Mutating an antibody against a bacterial DUF5655 domain-containing protein

Target sequence: MSDSNATQTRLEIISDRTKDAHARIQQDFQSINPVVGLNRRMRNVGFPVDTITIDCLQTRRRIIILLNDETPETVQYQFAFKDKDPSSEFKTIQFNELTEQMLYDWIVSYFSSDKN

Starting antibody Fv, numbered sequentially along each chain: VH: EVQLQESGPSLVKPSQTLSLTCSVTGDSIIDGIWSWIRKFPGNKLEYMGYILLFGIKAYHPSLKSRISITRDTSKNQYYLQLNSVTTEDTATYYCASEDLGVWGAGTTVTVSS VL: DIVLTQSPATLSVTPGDSVSLSCRASQSISTKLHWYQQKSHESPRLLIKYAKTRESGIPSRFSGSGSGTDFTLSINSVETEDFGMYFCQQNYPPYATFGGGTKLEIK

Backbone model:
Amino acid sequence: MSDSNATQTRLEIISDRTKDAHARIQQDFQSINPVVGLNRRMRNVGFPVDTITIDCLQTRRRIIILLNDETPETVQYQFAFKDKDPSSEFKTIQFNELTEQMLYDWIVSYFSSDKN
Amino acid sequence: EVQLQESGPSLVKPSQTLSLTCSVTGDSIIDGIWSWIRKFPGNKLEYMGYILLFGIKAYHPSLKSRISITRDTSKNQYYLQLNSVTTEDTATYYCASEDLGVWGAGTTVTVSS
Amino acid sequence: DIVLTQSPATLSVTPGDSVSLSCRASQSISTKLHWYQQKSHESPRLLIKYAKTRESGIPSRFSGSGSGTDFTLSINSVETEDFGMYFCQQNYPPYATFGGGTKLEIK
Repeated sequence: MSDSNATQTRLEIISDRTKDAHARIQQDFQSINPVVGLNRRMRNVGFPVDTITIDCLQTRRRIIILLNDETPETVQYQFAFKDKDPSSEFKTIQFNELTEQMLYDWIVSYFSSDKN
Repeated sequence: EVQLQESGPSLVKPSQTLSLTCSVTGDSIIDGIWSWIRKFPGNKLEYMGYILLFGIKAYHPSLKSRISITRDTSKNQYYLQLNSVTTEDTATYYCASEDLGVWGAGTTVTVSS
Repeated sequence: DIVLTQSPATLSVTPGDSVSLSCRASQSISTKLHWYQQKSHESPRLLIKYAKTRESGIPSRFSGSGSGTDFTLSINSVETEDFGMYFCQQNYPPYATFGGGTKLEIK
């Protein structure tokens, strides 16, 4: 599948929300340094999916956000680990529910609860 | 820069399982798309299957009943198992980064009694 | 299965000639067609992705064209290092396939 204007717009919106959350985290916390990545490599083998990852390098925790062109009104996500494959069960929310504030809260909650 | 290297036996008997390892350097195997491809005598190439992001697997339908592709992210390696081989499985086997277009050097496997 | 048919099977040329290699798909694959080169004793090397996009480091004498079912790899002024096998590959779901290859050899 080729990339569309609607697909590019959704990717830009979520990326902007993620960047804004990241910027606030950098201001509010000294010990939380998330690394944001975009992986479009699934498209190279014919799957119309983009992945945004938010990593805590210290705890090796990873938030996975999955954007599928075939379900543009929703977003899938999972709280996972950088060094392990995630489980097969992703949660689904509406695209408009994944706000900058929700991303901020996810980062604080998941990356601050580290025991290992 | 990404480098891939195949390893495993060069000779396998019919009805046995062919097992190959691909060792990857220069990229994290969990974030990539990794394939197994084989080249038959006569220069025909066949995609065997992929291991994708999140461990999702996609296999060529003709091989689905006897192929398994797995990975070990701690070793940065992924693997091919092909069950119940016959002489028709004699080929050069390549591992590849599907999305980067980078291939290993290949390993020739002969299936013979 | 999506079958890719490459022609000709063998193409004998003199360095400096310009050539075109054909790849035809059994059904439309849009632009999801990629070209690989494999020289003797080497692994395949990606030349062109998505019918027309040259990979980084690939000389400008290589170009691709086409969409749908008919695709062409063009080599403008063949050089001695260009001799070898050329494969087209498609990755239109549900699975990828290769063409049978074209051998480019010195006349």

Nothing here was measured in a lab: every structure and outcome is computed.

What does heavy-chain A58H + D99E do to the starting design?

Prediction: It comes out far ahead and becomes the current lead. In CDR-H2, H58 rests against target F47, which alanine did not reach. In CDR-H3, E99 keeps the salt bridge to target R41 but stops packing against R41 and N44. The pose shifts and heavy-chain D27 and D31 lose salt bridges, so the gain cannot be assigned to one contact or mutation.

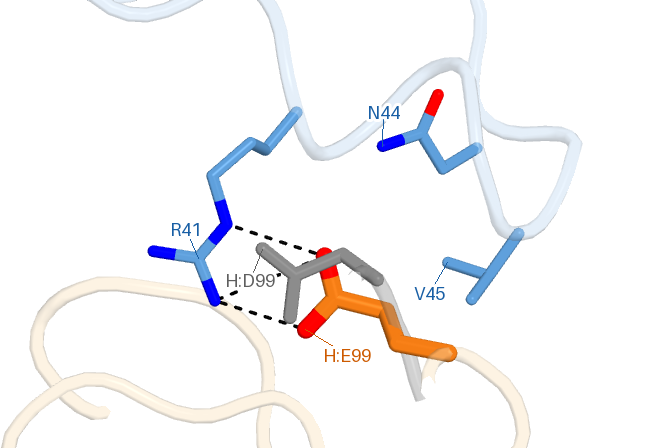
Heavy-chain D99E near target R41, N44 and V45, with the old side chain gray, the new one orange and the target blue. These views use one predicted model apiece and draw its polar contacts as dashes; the text counts only contacts that most of the models share.

How does heavy-chain L52F + E98K compare with the current lead?

Prediction: Affinity decreases sharply, and the antibody cannot be placed reliably. Leucine 52 sat against target M42 and F47, while E98 grazed target V45. A bulkier ring may crowd that patch, or lysine may be repelled by nearby target R41.

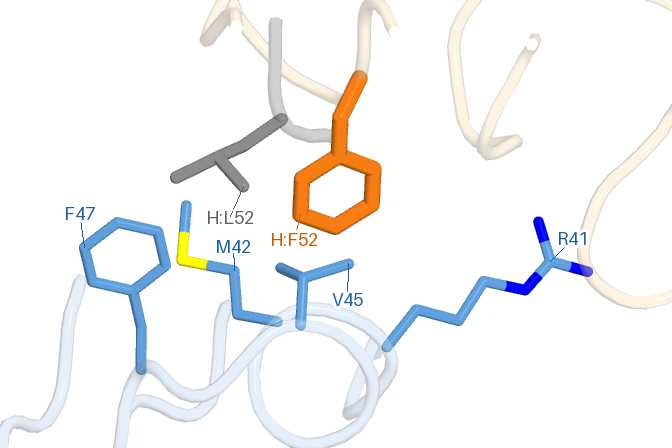
Heavy-chain L52F near target R41, M42, V45 and F47.

What about heavy-chain L52M + I56N with light-chain N91S?

Prediction: This design falls far behind, again without a dependable pose. Besides L52, it replaces I56, which lay against target L66 and F90, and N91, which touched target V45 and hydrogen-bonded to the N44 backbone. Polar asparagine may suit the greasy surface beside position 56 poorly.

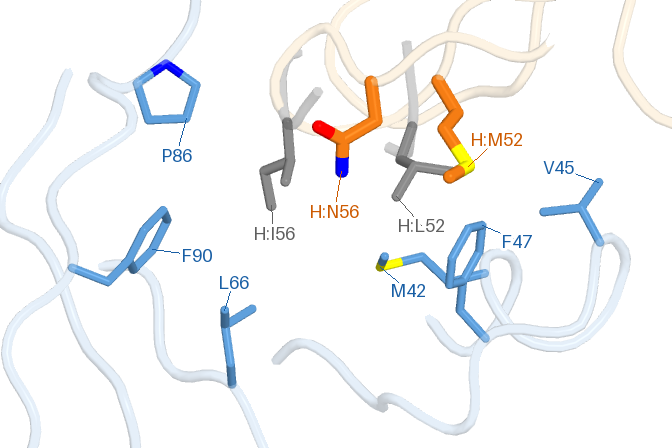
Heavy-chain L52M + I56N near target M42, V45, F47, L66, P86 and F90.

What happens with light-chain P94R?

Prediction: Affinity increases, making this the current lead. Proline in CDR-L3 had no lasting target contact, whereas arginine forms a salt bridge with target E70. Its length and positive charge probably explain the gain.

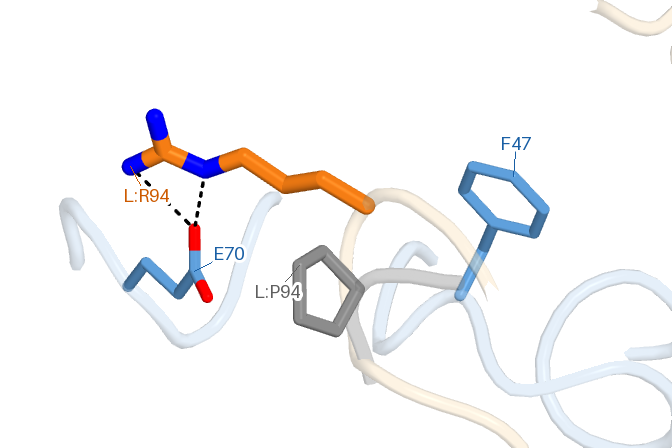
Light-chain P94R near target F47 and E70.

How does heavy-chain G55H fare?

Prediction: It binds much worse in the model. Glycine skimmed target D85 and P86, and histidine hydrogen-bonds to the P86 backbone. But the pose shifts, taking heavy-chain L52, L53 and F54 off target F47, M42 and T51 respectively. Despite new contacts elsewhere, a side chain here seems to disturb the seating of CDR-H2.

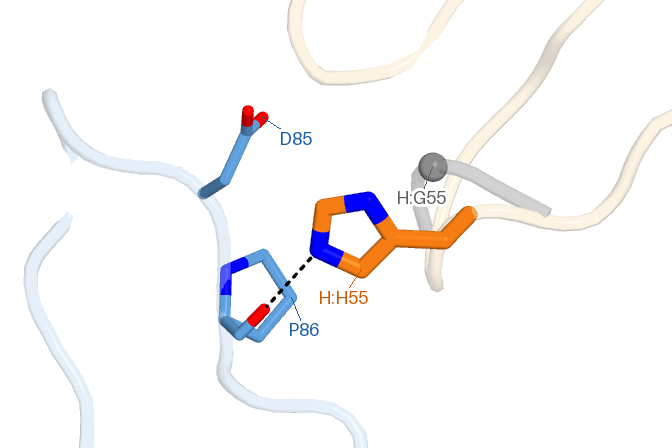
Heavy-chain G55H near target D85 and P86, with the old binder laid onto the new pose.

What follows from heavy-chain E99N with light-chain Y50Q + R94Y?

Prediction: The design comes out behind. N99 loses the salt bridge to target R41, and Q50 loses the hydrogen bond to the target N44 backbone. Y94 hydrogen-bonds to target G46 and E70 and lies against F47 and P48, but has no charge to pair with E70. Two lost salt bridges may outweigh these additions, even with heavy-chain E98 now pairing with R41.

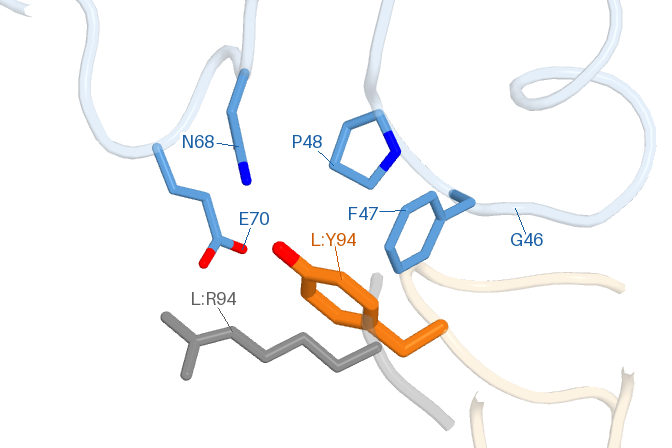
Light-chain R94Y near target G46, F47, P48, N68 and E70.

What is the effect of heavy-chain I33H?

Prediction: Affinity decreases steeply. Both side chains at this CDR-H1 position meet target V45, and contacts elsewhere are both gained and lost. The contacts give no clear cause, though a polar, flat ring is plausibly a poorer partner for valine than isoleucine is.

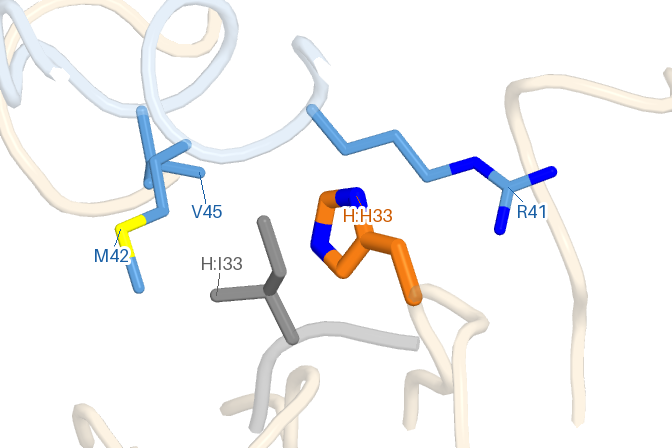
Heavy-chain I33H near target R41, M42 and V45.

Where does heavy-chain E99A with light-chain Y50L land?

Prediction: Far behind the current lead. Alanine only brushes target V45 and cannot pair with R41, while leucine lacks the hydroxyl that reached the target N44 backbone. Both designs that remove the charge at heavy-chain 99 suggest it matters, but both also alter light-chain 50.

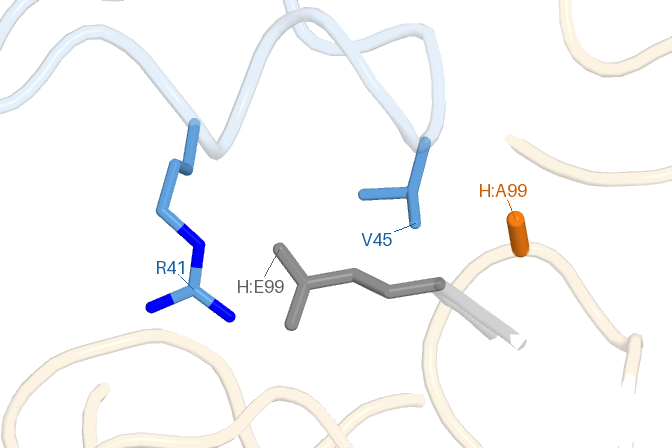
Heavy-chain E99A near target R41 and V45.

How does heavy-chain L52M + I56E perform?

Prediction: It is expected to bind much worse. Methionine preserves the contacts with target M42 and F47, but E56 no longer reaches target F90. A charge beside that hydrophobic surface is the likelier problem, although methionine may also fit less snugly.

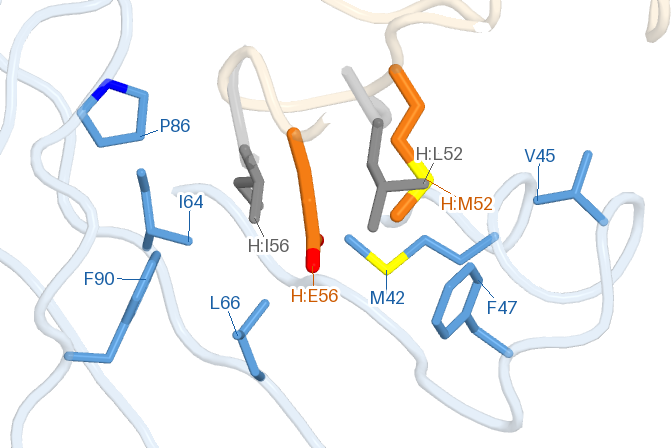
Heavy-chain L52M + I56E near target M42, V45, F47, I64, L66, P86 and F90.

What comes of heavy-chain I33L + Y50F with light-chain N91R?

Prediction: Affinity decreases greatly. L33 still meets target V45, F50 moves from target F47 to V45, and R91 only grazes target N44 and V45. Heavy-chain H58 also leaves F47. The fit around V45 and F47 appears sensitive to shape, though no mutation is isolated.

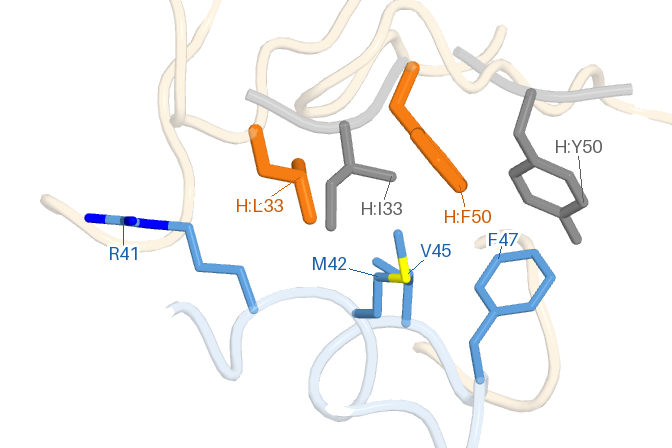
Heavy-chain I33L + Y50F near target R41, M42, V45 and F47.

What about heavy-chain G55S with light-chain P93V?

Prediction: The pair comes out behind. Serine settles against target D85, and valine keeps proline's faint contact with target G46 but not E70. Light-chain R94 gains a backbone hydrogen bond to G46. These contacts do not explain the loss; position 55 may simply prefer glycine's flexibility.

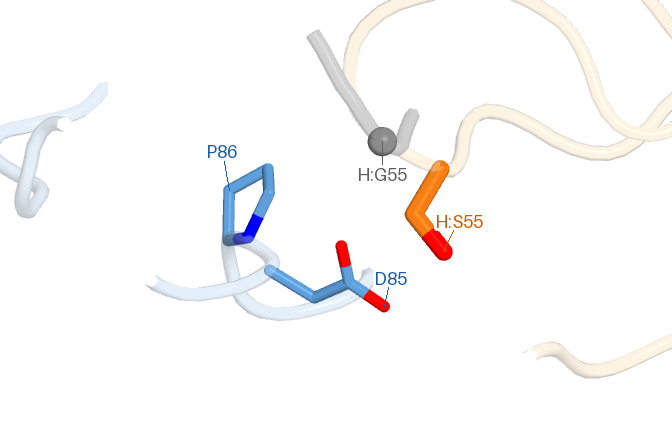
Heavy-chain G55S near target D85 and P86.

How does heavy-chain I56L + K57I with light-chain N91S compare?

Prediction: Modelled binding is much worse. L56 extends its packing from target F90 to M42 and L66, but I57 forfeits lysine's salt bridge with target D85, and S91 only skims target V45 and its neighbours. The extra hydrophobic contact apparently cannot offset those losses.

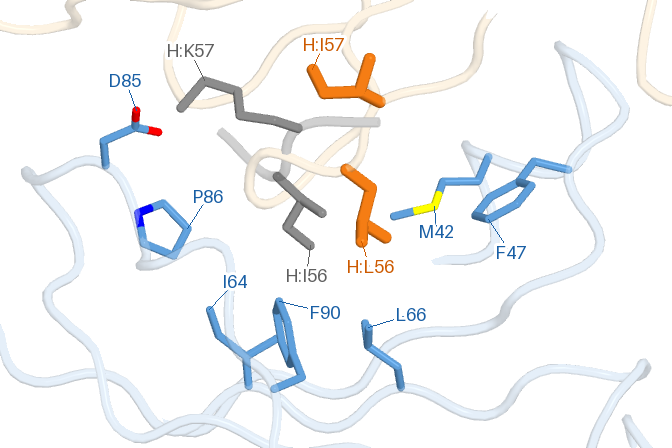
Heavy-chain I56L + K57I near target M42, F47, I64, L66, D85, P86 and F90.

What does heavy-chain I56V with light-chain N91Y + R94M do?

Prediction: It finishes far behind. The shorter V56 loses target F90, and M94 trades the salt bridge with target E70 for packing against F47. Y91 keeps contact with target V45 and hydrogen-bonds to the N44 backbone, so the other two mutations are the likelier causes.

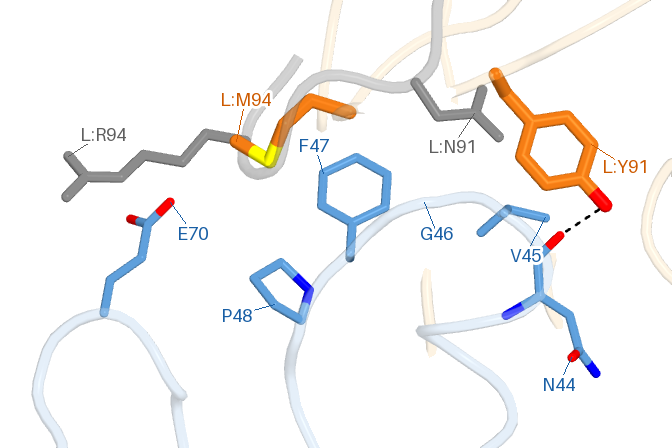
Light-chain N91Y + R94M near target N44, V45, G46, F47, P48 and E70.

How does heavy-chain F54Y with light-chain Y50L + P93T fare?

Prediction: It is expected to bind better and becomes the current lead. Y54 still lies on target strand residues T51 and T53, exchanges N39 for R62, and adds a hydrogen bond to T51, a natural partner for its hydroxyl. T93 just brushes target G46, while light-chain R94 gains a backbone hydrogen bond to G46 and packing against F47. Either set of gains could be responsible. L50 again loses the bond to target N44, which suggests that E99A drove the earlier drop alongside Y50L.

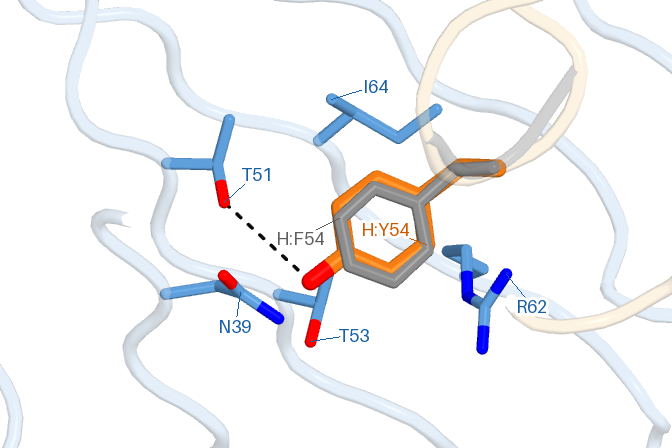
Heavy-chain F54Y near target N39, T51, T53, R62 and I64.

What happens with heavy-chain G32L + L52A and light-chain R94D?

Prediction: Affinity decreases sharply, and no trustworthy pose emerges. Leucine adds bulk where glycine grazed target R41, alanine shortens the side chain that covered target M42 and F47, and aspartate puts a like charge where arginine paired with target E70. Any of these could be damaging.

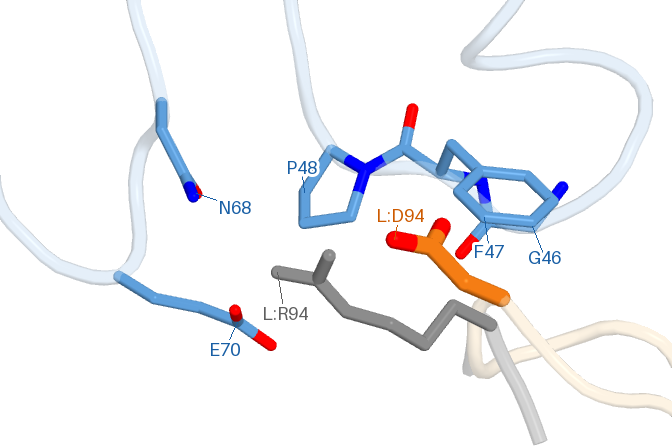
Light-chain R94D near target G46, F47, P48, N68 and E70, with the variant laid onto the earlier design's pose.

What results from heavy-chain Y50F + G55Y?

Prediction: This design comes out behind. F50 has only slight contact with target F47, where tyrosine packed. Y55 rests on target D85 and P86, but heavy-chain Y54 loses its hydrogen bond to target T51 and heavy-chain K57 its salt bridge to D85. A side chain at 55 again may unsettle the loop.

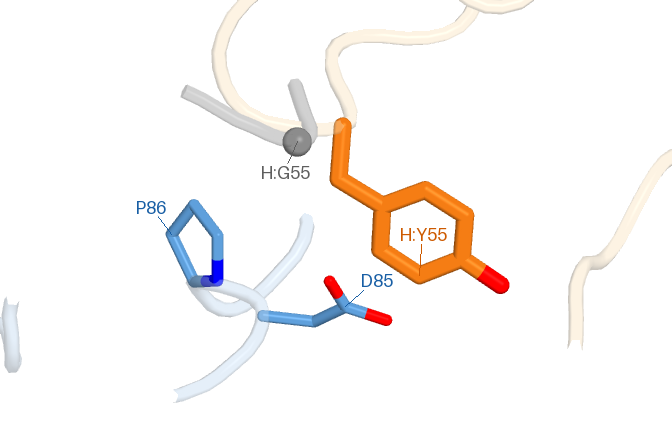
Heavy-chain Y50F + G55Y near target D85 and P86.

The best design overall carries heavy-chain F54Y + A58H + D99E and light-chain Y50L + P93T + P94R. It has a confidently modelled interface and is predicted to bind far better than the start.

Its sequence: VH: EVQLQESGPSLVKPSQTLSLTCSVTGDSIIDGIWSWIRKFPGNKLEYMGYILLYGIKHYHPSLKSRISITRDTSKNQYYLQLNSVTTEDTATYYCASEELGVWGAGTTVTVSS VL: DIVLTQSPATLSVTPGDSVSLSCRASQSISTKLHWYQQKSHESPRLLIKLAKTRESGIPSRFSGSGSGTDFTLSINSVETEDFGMYFCQQNYTRYATFGGGTKLEIK

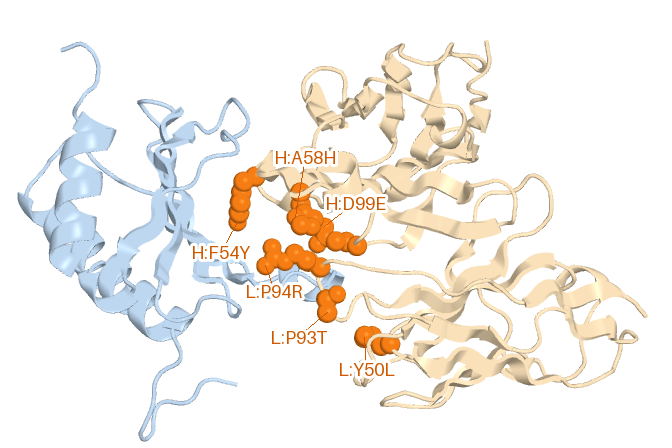
The whole final complex, with the target pale blue, the antibody pale orange and the side chains that differ from the start as orange spheres.

The predictions favor close hydrophobic packing over target M42, V45 and F47, supplied by heavy-chain I33, L52 and L53, with the rings of heavy-chain Y50 and H58 on F47 and light-chain N91 against V45. Heavy-chain 56 appears to need a nonpolar side chain long enough to reach target L66 and F90. At heavy-chain 54, tyrosine offers both packing and a hydrogen bond to target T51.

Around this core, they favor complementary charges: heavy-chain D31 and E99 for target R41, heavy-chain K57 and R71 for target D85, and light-chain R94 for target E70. Of the gains, only that last arginine was tested alone.

They disfavor histidine at heavy-chain 33 and 55. With less certainty, since the mutations came in groups, they also disfavor other replacements for heavy-chain G55, changes to heavy-chain L52, polar residues at heavy-chain 56, and giving up a salt bridge for extra packing.